Engineer: The target is the glutamine amidotransferase domain of GMP synthase from Neisseria meningitidis.

Target sequence: KILILDFGSQVTQLIARRVREAHVYCELHSFDMPLDEIKAFNPKGIILSGGPNSVYESDYQADTGIFDLGIPILGICYGMQFMAHHLGGEVQPGNQREFGYAQVKTIDSELTRGIQDDTPNTLDVWMSHGDKVSKLPTGFTVIGDTPSCPIAMMENAEKQFYGIQFHPEVTHTKQGRALLNRFVLDICGAQPS

Starting minibinder: QRYVSPEEFADALDRLLESITDPEDFARVMDYFENTPPNKITVDDDGNFSDETIEEIKEFRNR

Co-folded model of the target and the binder:
Amino acid sequence: KILILDFGSQVTQLIARRVREAHVYCELHSFDMPLDEIKAFNPKGIILSGGPNSVYESDYQADTGIFDLGIPILGICYGMQFMAHHLGGEVQPGNQREFGYAQVKTIDSELTRGIQDDTPNTLDVWMSHGDKVSKLPTGFTVIGDTPSCPIAMMENAEKQFYGIQFHPEVTHTKQGRALLNRFVLDICGAQPS
Amino acid sequence: QRYVSPEEFADALDRLLESITDPEDFARVMDYFENTPPNKITVDDDGNFSDETIEEIKEFRNR
């Protein structure tokens, strides 16, 4: 089973929809779900949703003990930024929102292996963000970039932590389902039912 | 028009996003649903977002 932590975005419902389309059980819980309840749920993996807030605001913080549970974690948009901020990276506040079509150049990793659009080692996505990760946390590497978002995808392969700055849950991200299935089925090892 | 279930919401949002070809409209829709309380969102009898919700999206400005 997969746990989705909701940072206050109704778009999170599409993330849950995509996981369930892979026939994997998941539950959406508020970002402030207590660590003891997270452990009792016993997830195979955690997805950190997008949300409208800045990582520099104290109100939307998940229990950081999730990073010590020894399970894979995928952060999407705000969730990526929360992960980077907590683990020693930096998030740059946006002067302008970046939105629309972008082509992410990927580097081979457990998350990206064999997942590409028509051009090898690329993903066609639509961006919608103001803030972006500007400095990698310790132990992370860039696995996807665009000219305007040099850290569009990041990973800590040892801990199986991944961050992406685009929305895999929307149909405009052509390979979004493939990325989510890779995380849920292959990386987390969640069993379809 | 009625309150939306999670599944009805996901269906309606998928259909709305699939119809969007303008990047600014895409950003507006994403921002709207990241910033709008669930109790303001309604669907019609066919499961599409109500005219009221669509007009709110069209008038929404970035935070």

Analyst: Every structure and binding effect discussed here is predicted by computation, not measured.

Engineer: The first variant is F26M+E34S. Binder Phe26 rests against target Trp126, Ser128, Val170 and His172, and Glu34 against target Ser9. What happens?

Analyst: Predicted binding is about unchanged, so the starting design remains the template for further substitutions. Met26 keeps those contacts except Ser128, and Ser34 hydrogen-bonds to Ser9. Binder Leu17 loses its hold on Val170 and His172, which may offset any gain.

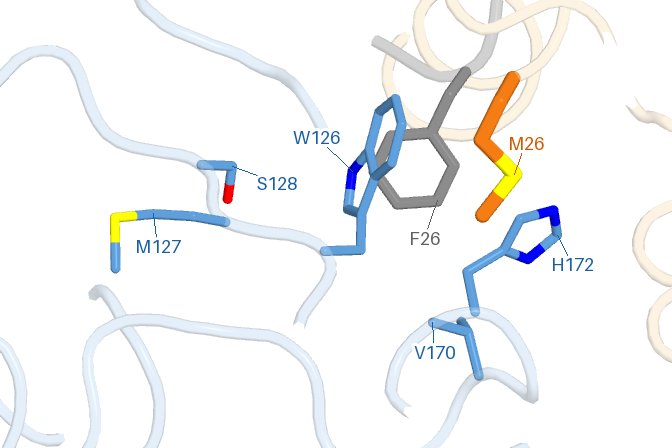
F26M near target Trp126, Val170 and His172, with the old side chain gray, the new one orange and target residues blue. Only one of the repeated predictions is pictured each time, with dashes for its possible hydrogen bonds; only those that persist from model to model count as bonds in the text.

Engineer: What about F9L+P23D? Phe9 touches target Gln10 and Gln13, and Pro23 touches target Phe99 and Gly100.

Analyst: The pair is predicted to boost binding and becomes the template. Leu9 keeps both partners, so a ring seems unnecessary there. Asp23 shifts to target Tyr101 and Trp126, and binder Ala27 also reaches Trp126. Helix 2 may sit better, though neither substitution can take sole credit.

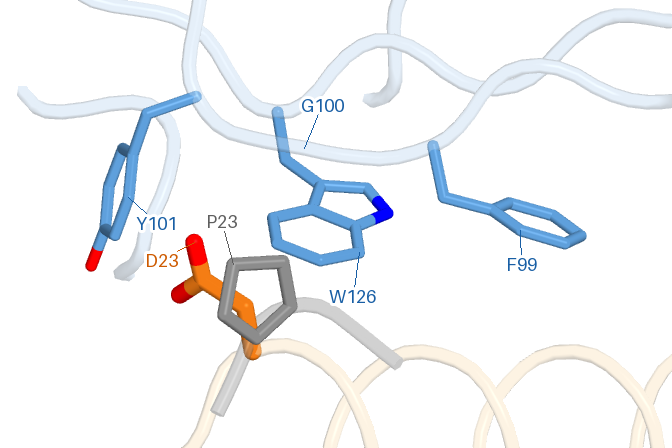
P23D beside target Phe99, Gly100, Tyr101 and Trp126.

Engineer: And I20S+F26H? Loop residue Ile20 grazes target His172, while Phe26 lies against target Trp126, Val170 and His172.

Analyst: This scores below the template. His26 hydrogen-bonds to His172 but leaves Val170, and Ser20 has no stable contact. Both positions probably prefer nonpolar side chains.

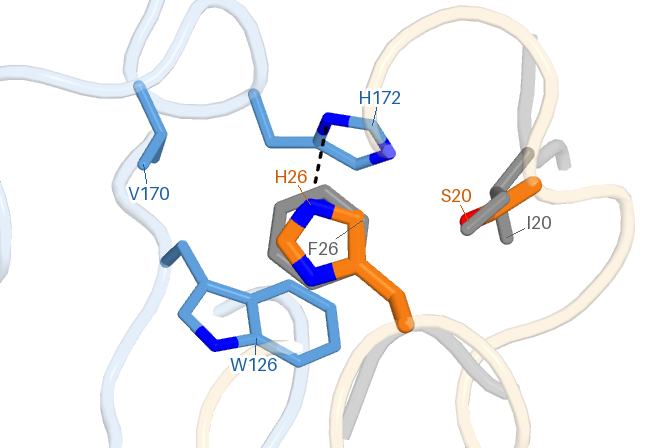
I20S+F26H with target Trp126, Val170 and His172.

Engineer: How does D23R+M30L fare? Asp23 meets target Tyr101 and Trp126, and Met30 meets target Val11, His167 and Val170.

Analyst: It is expected to reduce affinity. Arg23 keeps both aromatic neighbors, but Leu30 retains only His167. Branched leucine may lack methionine's reach, although the charge reversal at 23 could also matter.

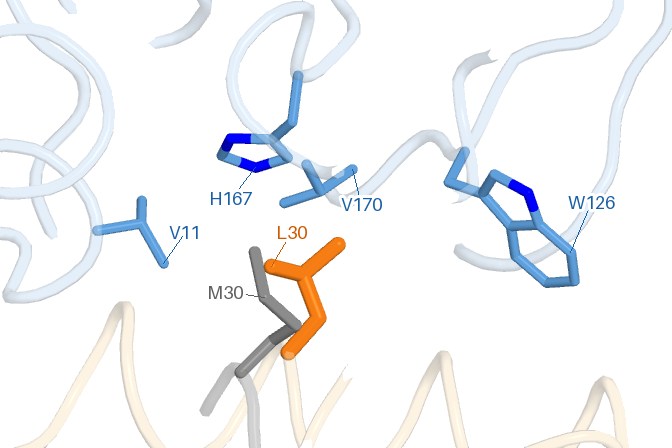
M30L among target Val11, Trp126, His167 and Val170.

Engineer: D23Q+T36G changes that aspartate again, along with a loop threonine that brushes target Gln10. What follows?

Analyst: It is computed to be unfavorable. Gln23 keeps the same neighbors, Gly36 makes no lasting contact, and binder Asp31 loses its salt bridge to target Arg97. The missing charge or a looser loop could be responsible.

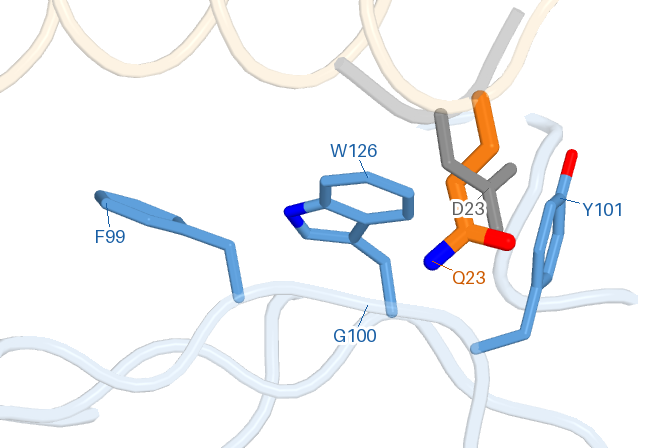
D23Q near target Phe99, Tyr101 and Trp126.

Engineer: What of D11E+D31E? Asp11 forms a salt bridge with target Arg17, while Asp31 pairs with target Arg97 and touches Phe99.

Analyst: It scores level with the template, which stays. Both glutamates touch their arginines without forming salt bridges. New packing elsewhere, including binder Leu17 against target Val170, may compensate.

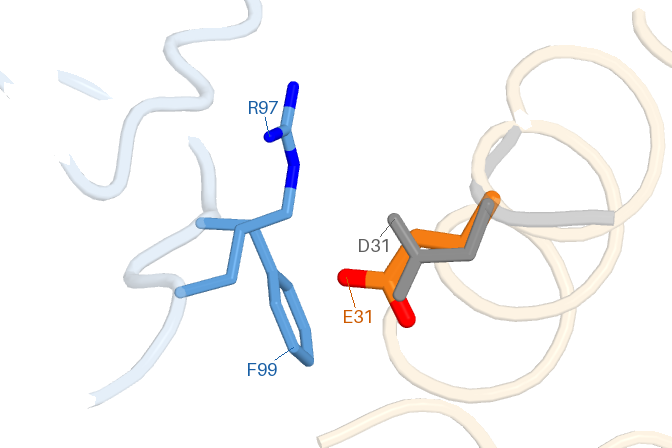
D31E beside target Arg97 and Phe99.

Engineer: Take I20L+F26M. Ile20 still skims target His172, and Phe26 contacts target Trp126, Val170 and His172.

Analyst: This is expected to help slightly and is carried forward. Leu20 makes a backbone hydrogen bond to His172, Met26 keeps Trp126 and His172, and binder Asp23 now hydrogen-bonds to Trp126. These differently shaped nonpolar residues may let the loop and the start of helix 2 settle against the target.

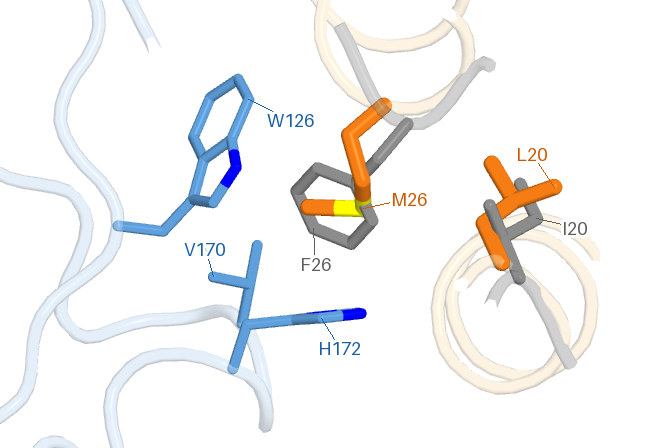
I20L+F26M with target Trp126, Val170 and His172.

Engineer: What does E34S+P38L do? Glu34 leans on target Ser9, and Pro38 on target Gln10.

Analyst: It is expected to enhance affinity, making it the new template. Ser34 hydrogen-bonds to Ser9. Leu38 only grazes Gln10, but binder Thr36 gains a backbone hydrogen bond there, and Asp23 gains a bond to the backbone of target Tyr101. The earlier pair containing E34S was neutral, so the benefit may depend on replacing the proline or on the changed template.

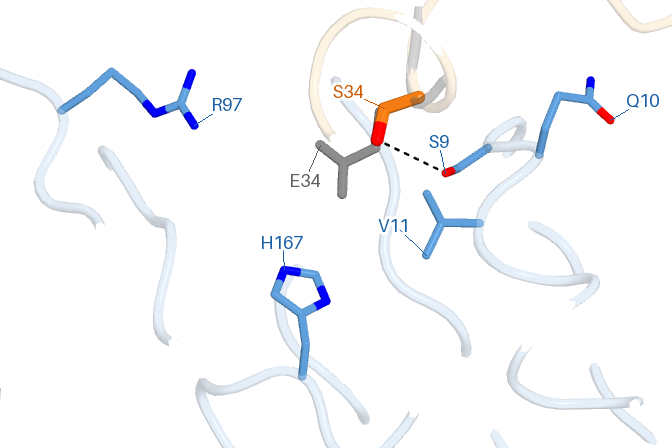
E34S near target Ser9, Gln10 and Val11.

Engineer: And E24M+A27M? Both original residues touch target Phe99, and Ala27 also touches target Trp126.

Analyst: That scores far below the template. Met24 finds no steady partner, Met27 keeps only Phe99, and binder Leu20 loses its bond to target His172. A long side chain replacing alanine may wedge the helix away, though losing the acid at 24 may contribute.

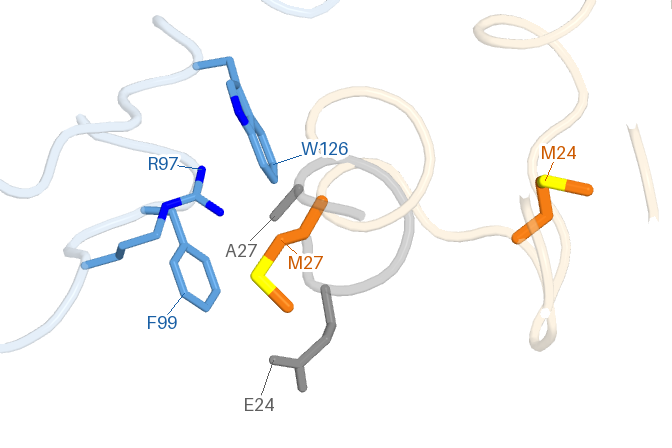
E24M+A27M beside target Arg97, Phe99 and Trp126.

Engineer: Consider F33Q+S34V. Phe33 lies against target Gln10, with a hydrogen bond between their backbones, and Ser34 bonds to target Ser9.

Analyst: This is predicted to diminish binding sharply. The binder cannot be placed reliably, so its new contacts are unknown. Losing the ring and the hydroxyl plausibly undermines this anchor, and valine is also a poor helix former.

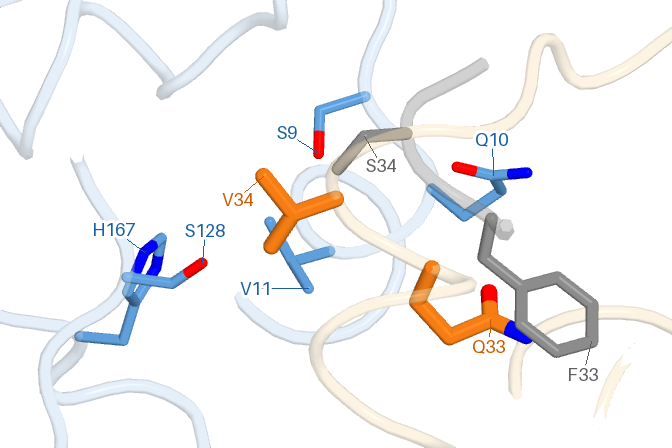
F33Q+S34V with target Ser9, Gln10 and Val11.

Engineer: What about N35R+E55Q? Asn35 lightly touches target Pro52, and Glu55, in helix 3, has no regular target contact.

Analyst: Predicted binding hardly moves, and the template stands. Arg35 rests on Pro52 and hydrogen-bonds to its backbone, while Gln55 stays uninvolved. The cost of ordering a flexible arginine may cancel the gain.

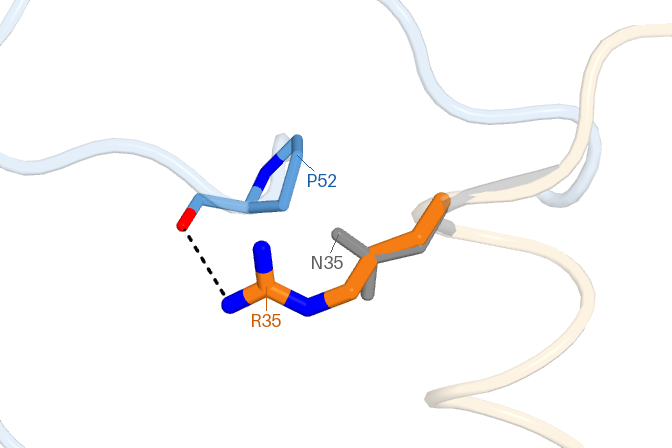
N35R beside target Pro52.

Engineer: How about T36L+I41T, both in a loop? Thr36 has a backbone hydrogen bond to target Gln10, which Ile41 just brushes.

Analyst: It is expected to hurt badly. Both contacts survive, so they don't explain the drop. Farther away, binder Leu13, Asp14 and Leu20 lose contacts with target Val11, Leu14 and His172 respectively, hinting that this loop helps position the rest of the binder.

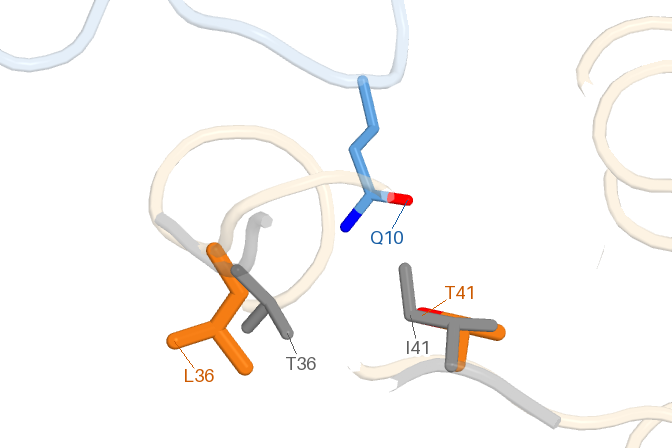
T36L+I41T near target Gln10.

Engineer: And P6N+D23W? Pro6 grazes target Gln13. Asp23 now touches target Phe99 and Gly100, and hydrogen-bonds to Trp126 and the Tyr101 backbone.

Analyst: The pair is computed to be strongly unfavorable. Asn6 gains a hydrogen bond to Gln13, but Trp23 loses both of aspartate's bonds while keeping its packing. Bulk seems a poor replacement for a small hydrogen-bond acceptor here.

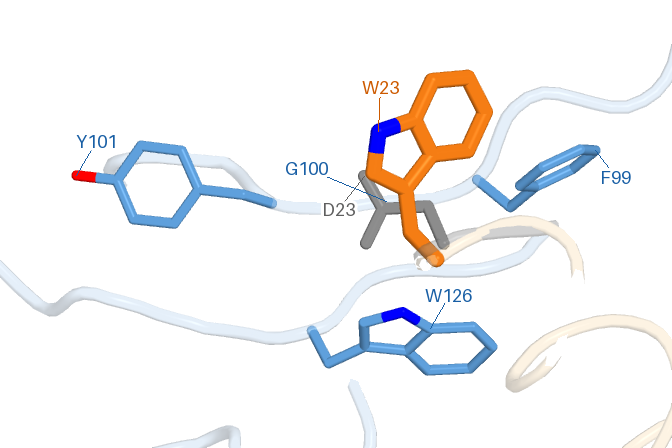
D23W among target Phe99, Gly100, Tyr101 and Trp126.

Engineer: What comes of E18T+L38Q? Glu18 has marginal contact with target Thr171 and His172, as Leu38 does with target Gln10.

Analyst: It scores about the same and is not kept. Thr18 hydrogen-bonds to Thr171, and Gln38 skims target Gln10 and Gln13. Both positions appear peripheral and tolerant.

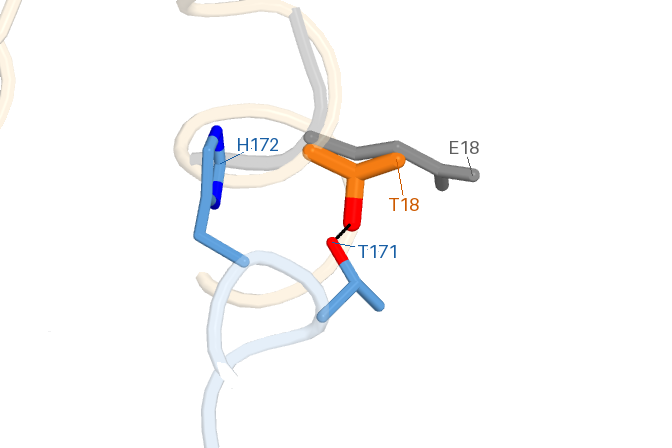
E18T beside target Thr171 and His172.

Engineer: Take D14M+S34R. Binder Asp14 touches target Leu14 and forms salt bridges with Arg17 and Arg18, close to the like-charged target Glu21. Ser34 bonds to target Ser9.

Analyst: This is expected to reduce affinity greatly, and no dependable binding pose emerges. Methionine cannot pair with the arginines, and Arg34 may be too large for its site. Either could account for the loss.

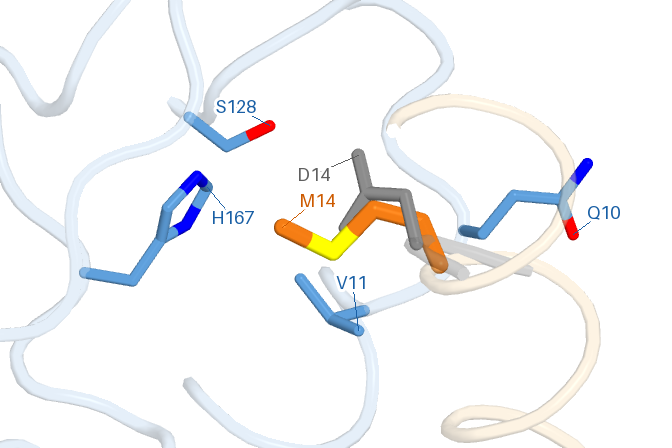
D14M with the old binder overlaid on the new pose, showing target Gln10, Val11, Ser128 and His167.

Engineer: How does L20A+N35L fare? Leu20 has its backbone bond to target His172, and Asn35 brushes target Pro52.

Analyst: It scores far below the template. Leu35 still only brushes Pro52, but Ala20 loses steady contact, and binder Asp23 loses its bond to target Trp126. The bulk of Leu20 may hold the loop in position for both bonds.

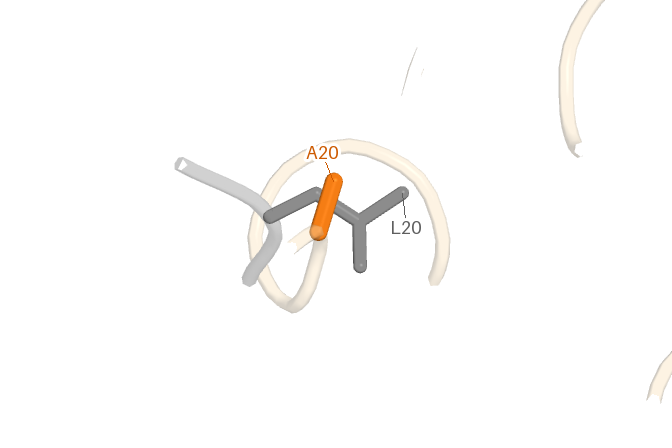
L20A, with no target residue near enough to draw.

Engineer: And D14E+S34N? Asp14 pairs with target Arg17 and Arg18 and touches target Leu14, while Ser34 bonds to target Ser9.

Analyst: Predicted affinity is essentially unchanged, so the template stays. Glu14 keeps both salt bridges and adds one to target Arg177, though it remains near target Glu21. Asn34 bonds to Ser9 and the backbone of target Gly51. Keeping an acid and a compact polar residue seems sufficient, with no clear return on the extra contacts.

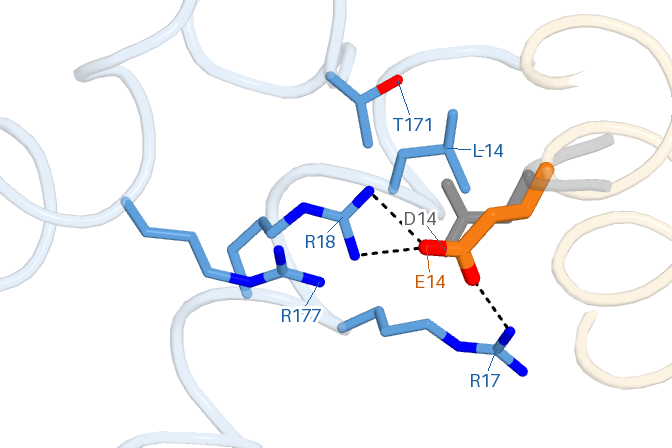
D14E near target Leu14, Arg17, Arg18 and Arg177.

Engineer: Which design comes out best overall?

Analyst: The one carrying F9L+I20L+P23D+F26M+E34S+P38L. It scores far above the start, and its interface is predicted with moderate confidence.

Final sequence: QRYVSPEELADALDRLLESLTDDEDMARVMDYFSNTPLNKITVDDDGNFSDETIEEIKEFRNR

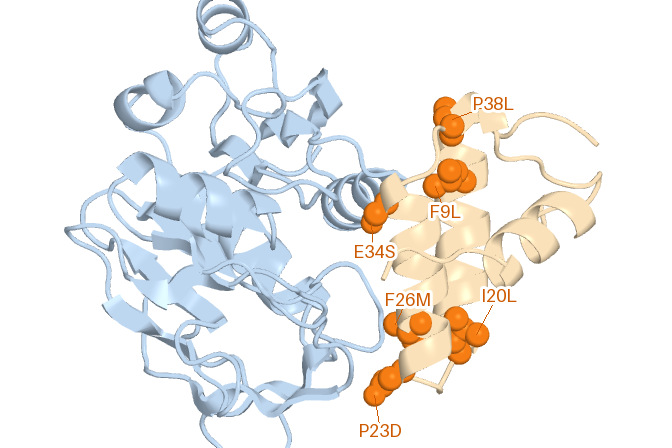
The final complex, with the target pale blue, the binder pale orange and side chains that differ from the start as orange spheres.

Engineer: What does this target want from a binder?

Analyst: The substitutions came in pairs, so individual preferences are inferred. On helix 1, the predictions favor an acid at 14 facing target Arg17 and Arg18, with nonpolar residues at 9 and 13 against the same target helix. A large aliphatic residue at 20 appears to support the loop beside target His172.

On helix 2, they favor aspartate at 23 to bond with target Tyr101 and Trp126, methionine or phenylalanine at 26, and a small residue at 27 against target Phe99. Methionine suits 30, where it spans target Val11, Trp126, His167 and Val170. Phe33, serine or asparagine at 34, and the backbone at 36 hold target Ser9 and Gln10.

The predictions disfavor variants that shrink 20, replace Asp23, enlarge 27, remove the acid at 14, put valine or arginine at 34, or alter the loop at 36 and 41. Extra hydrogen bonds at the rim, from 18 or 35, bring no clear predicted gain.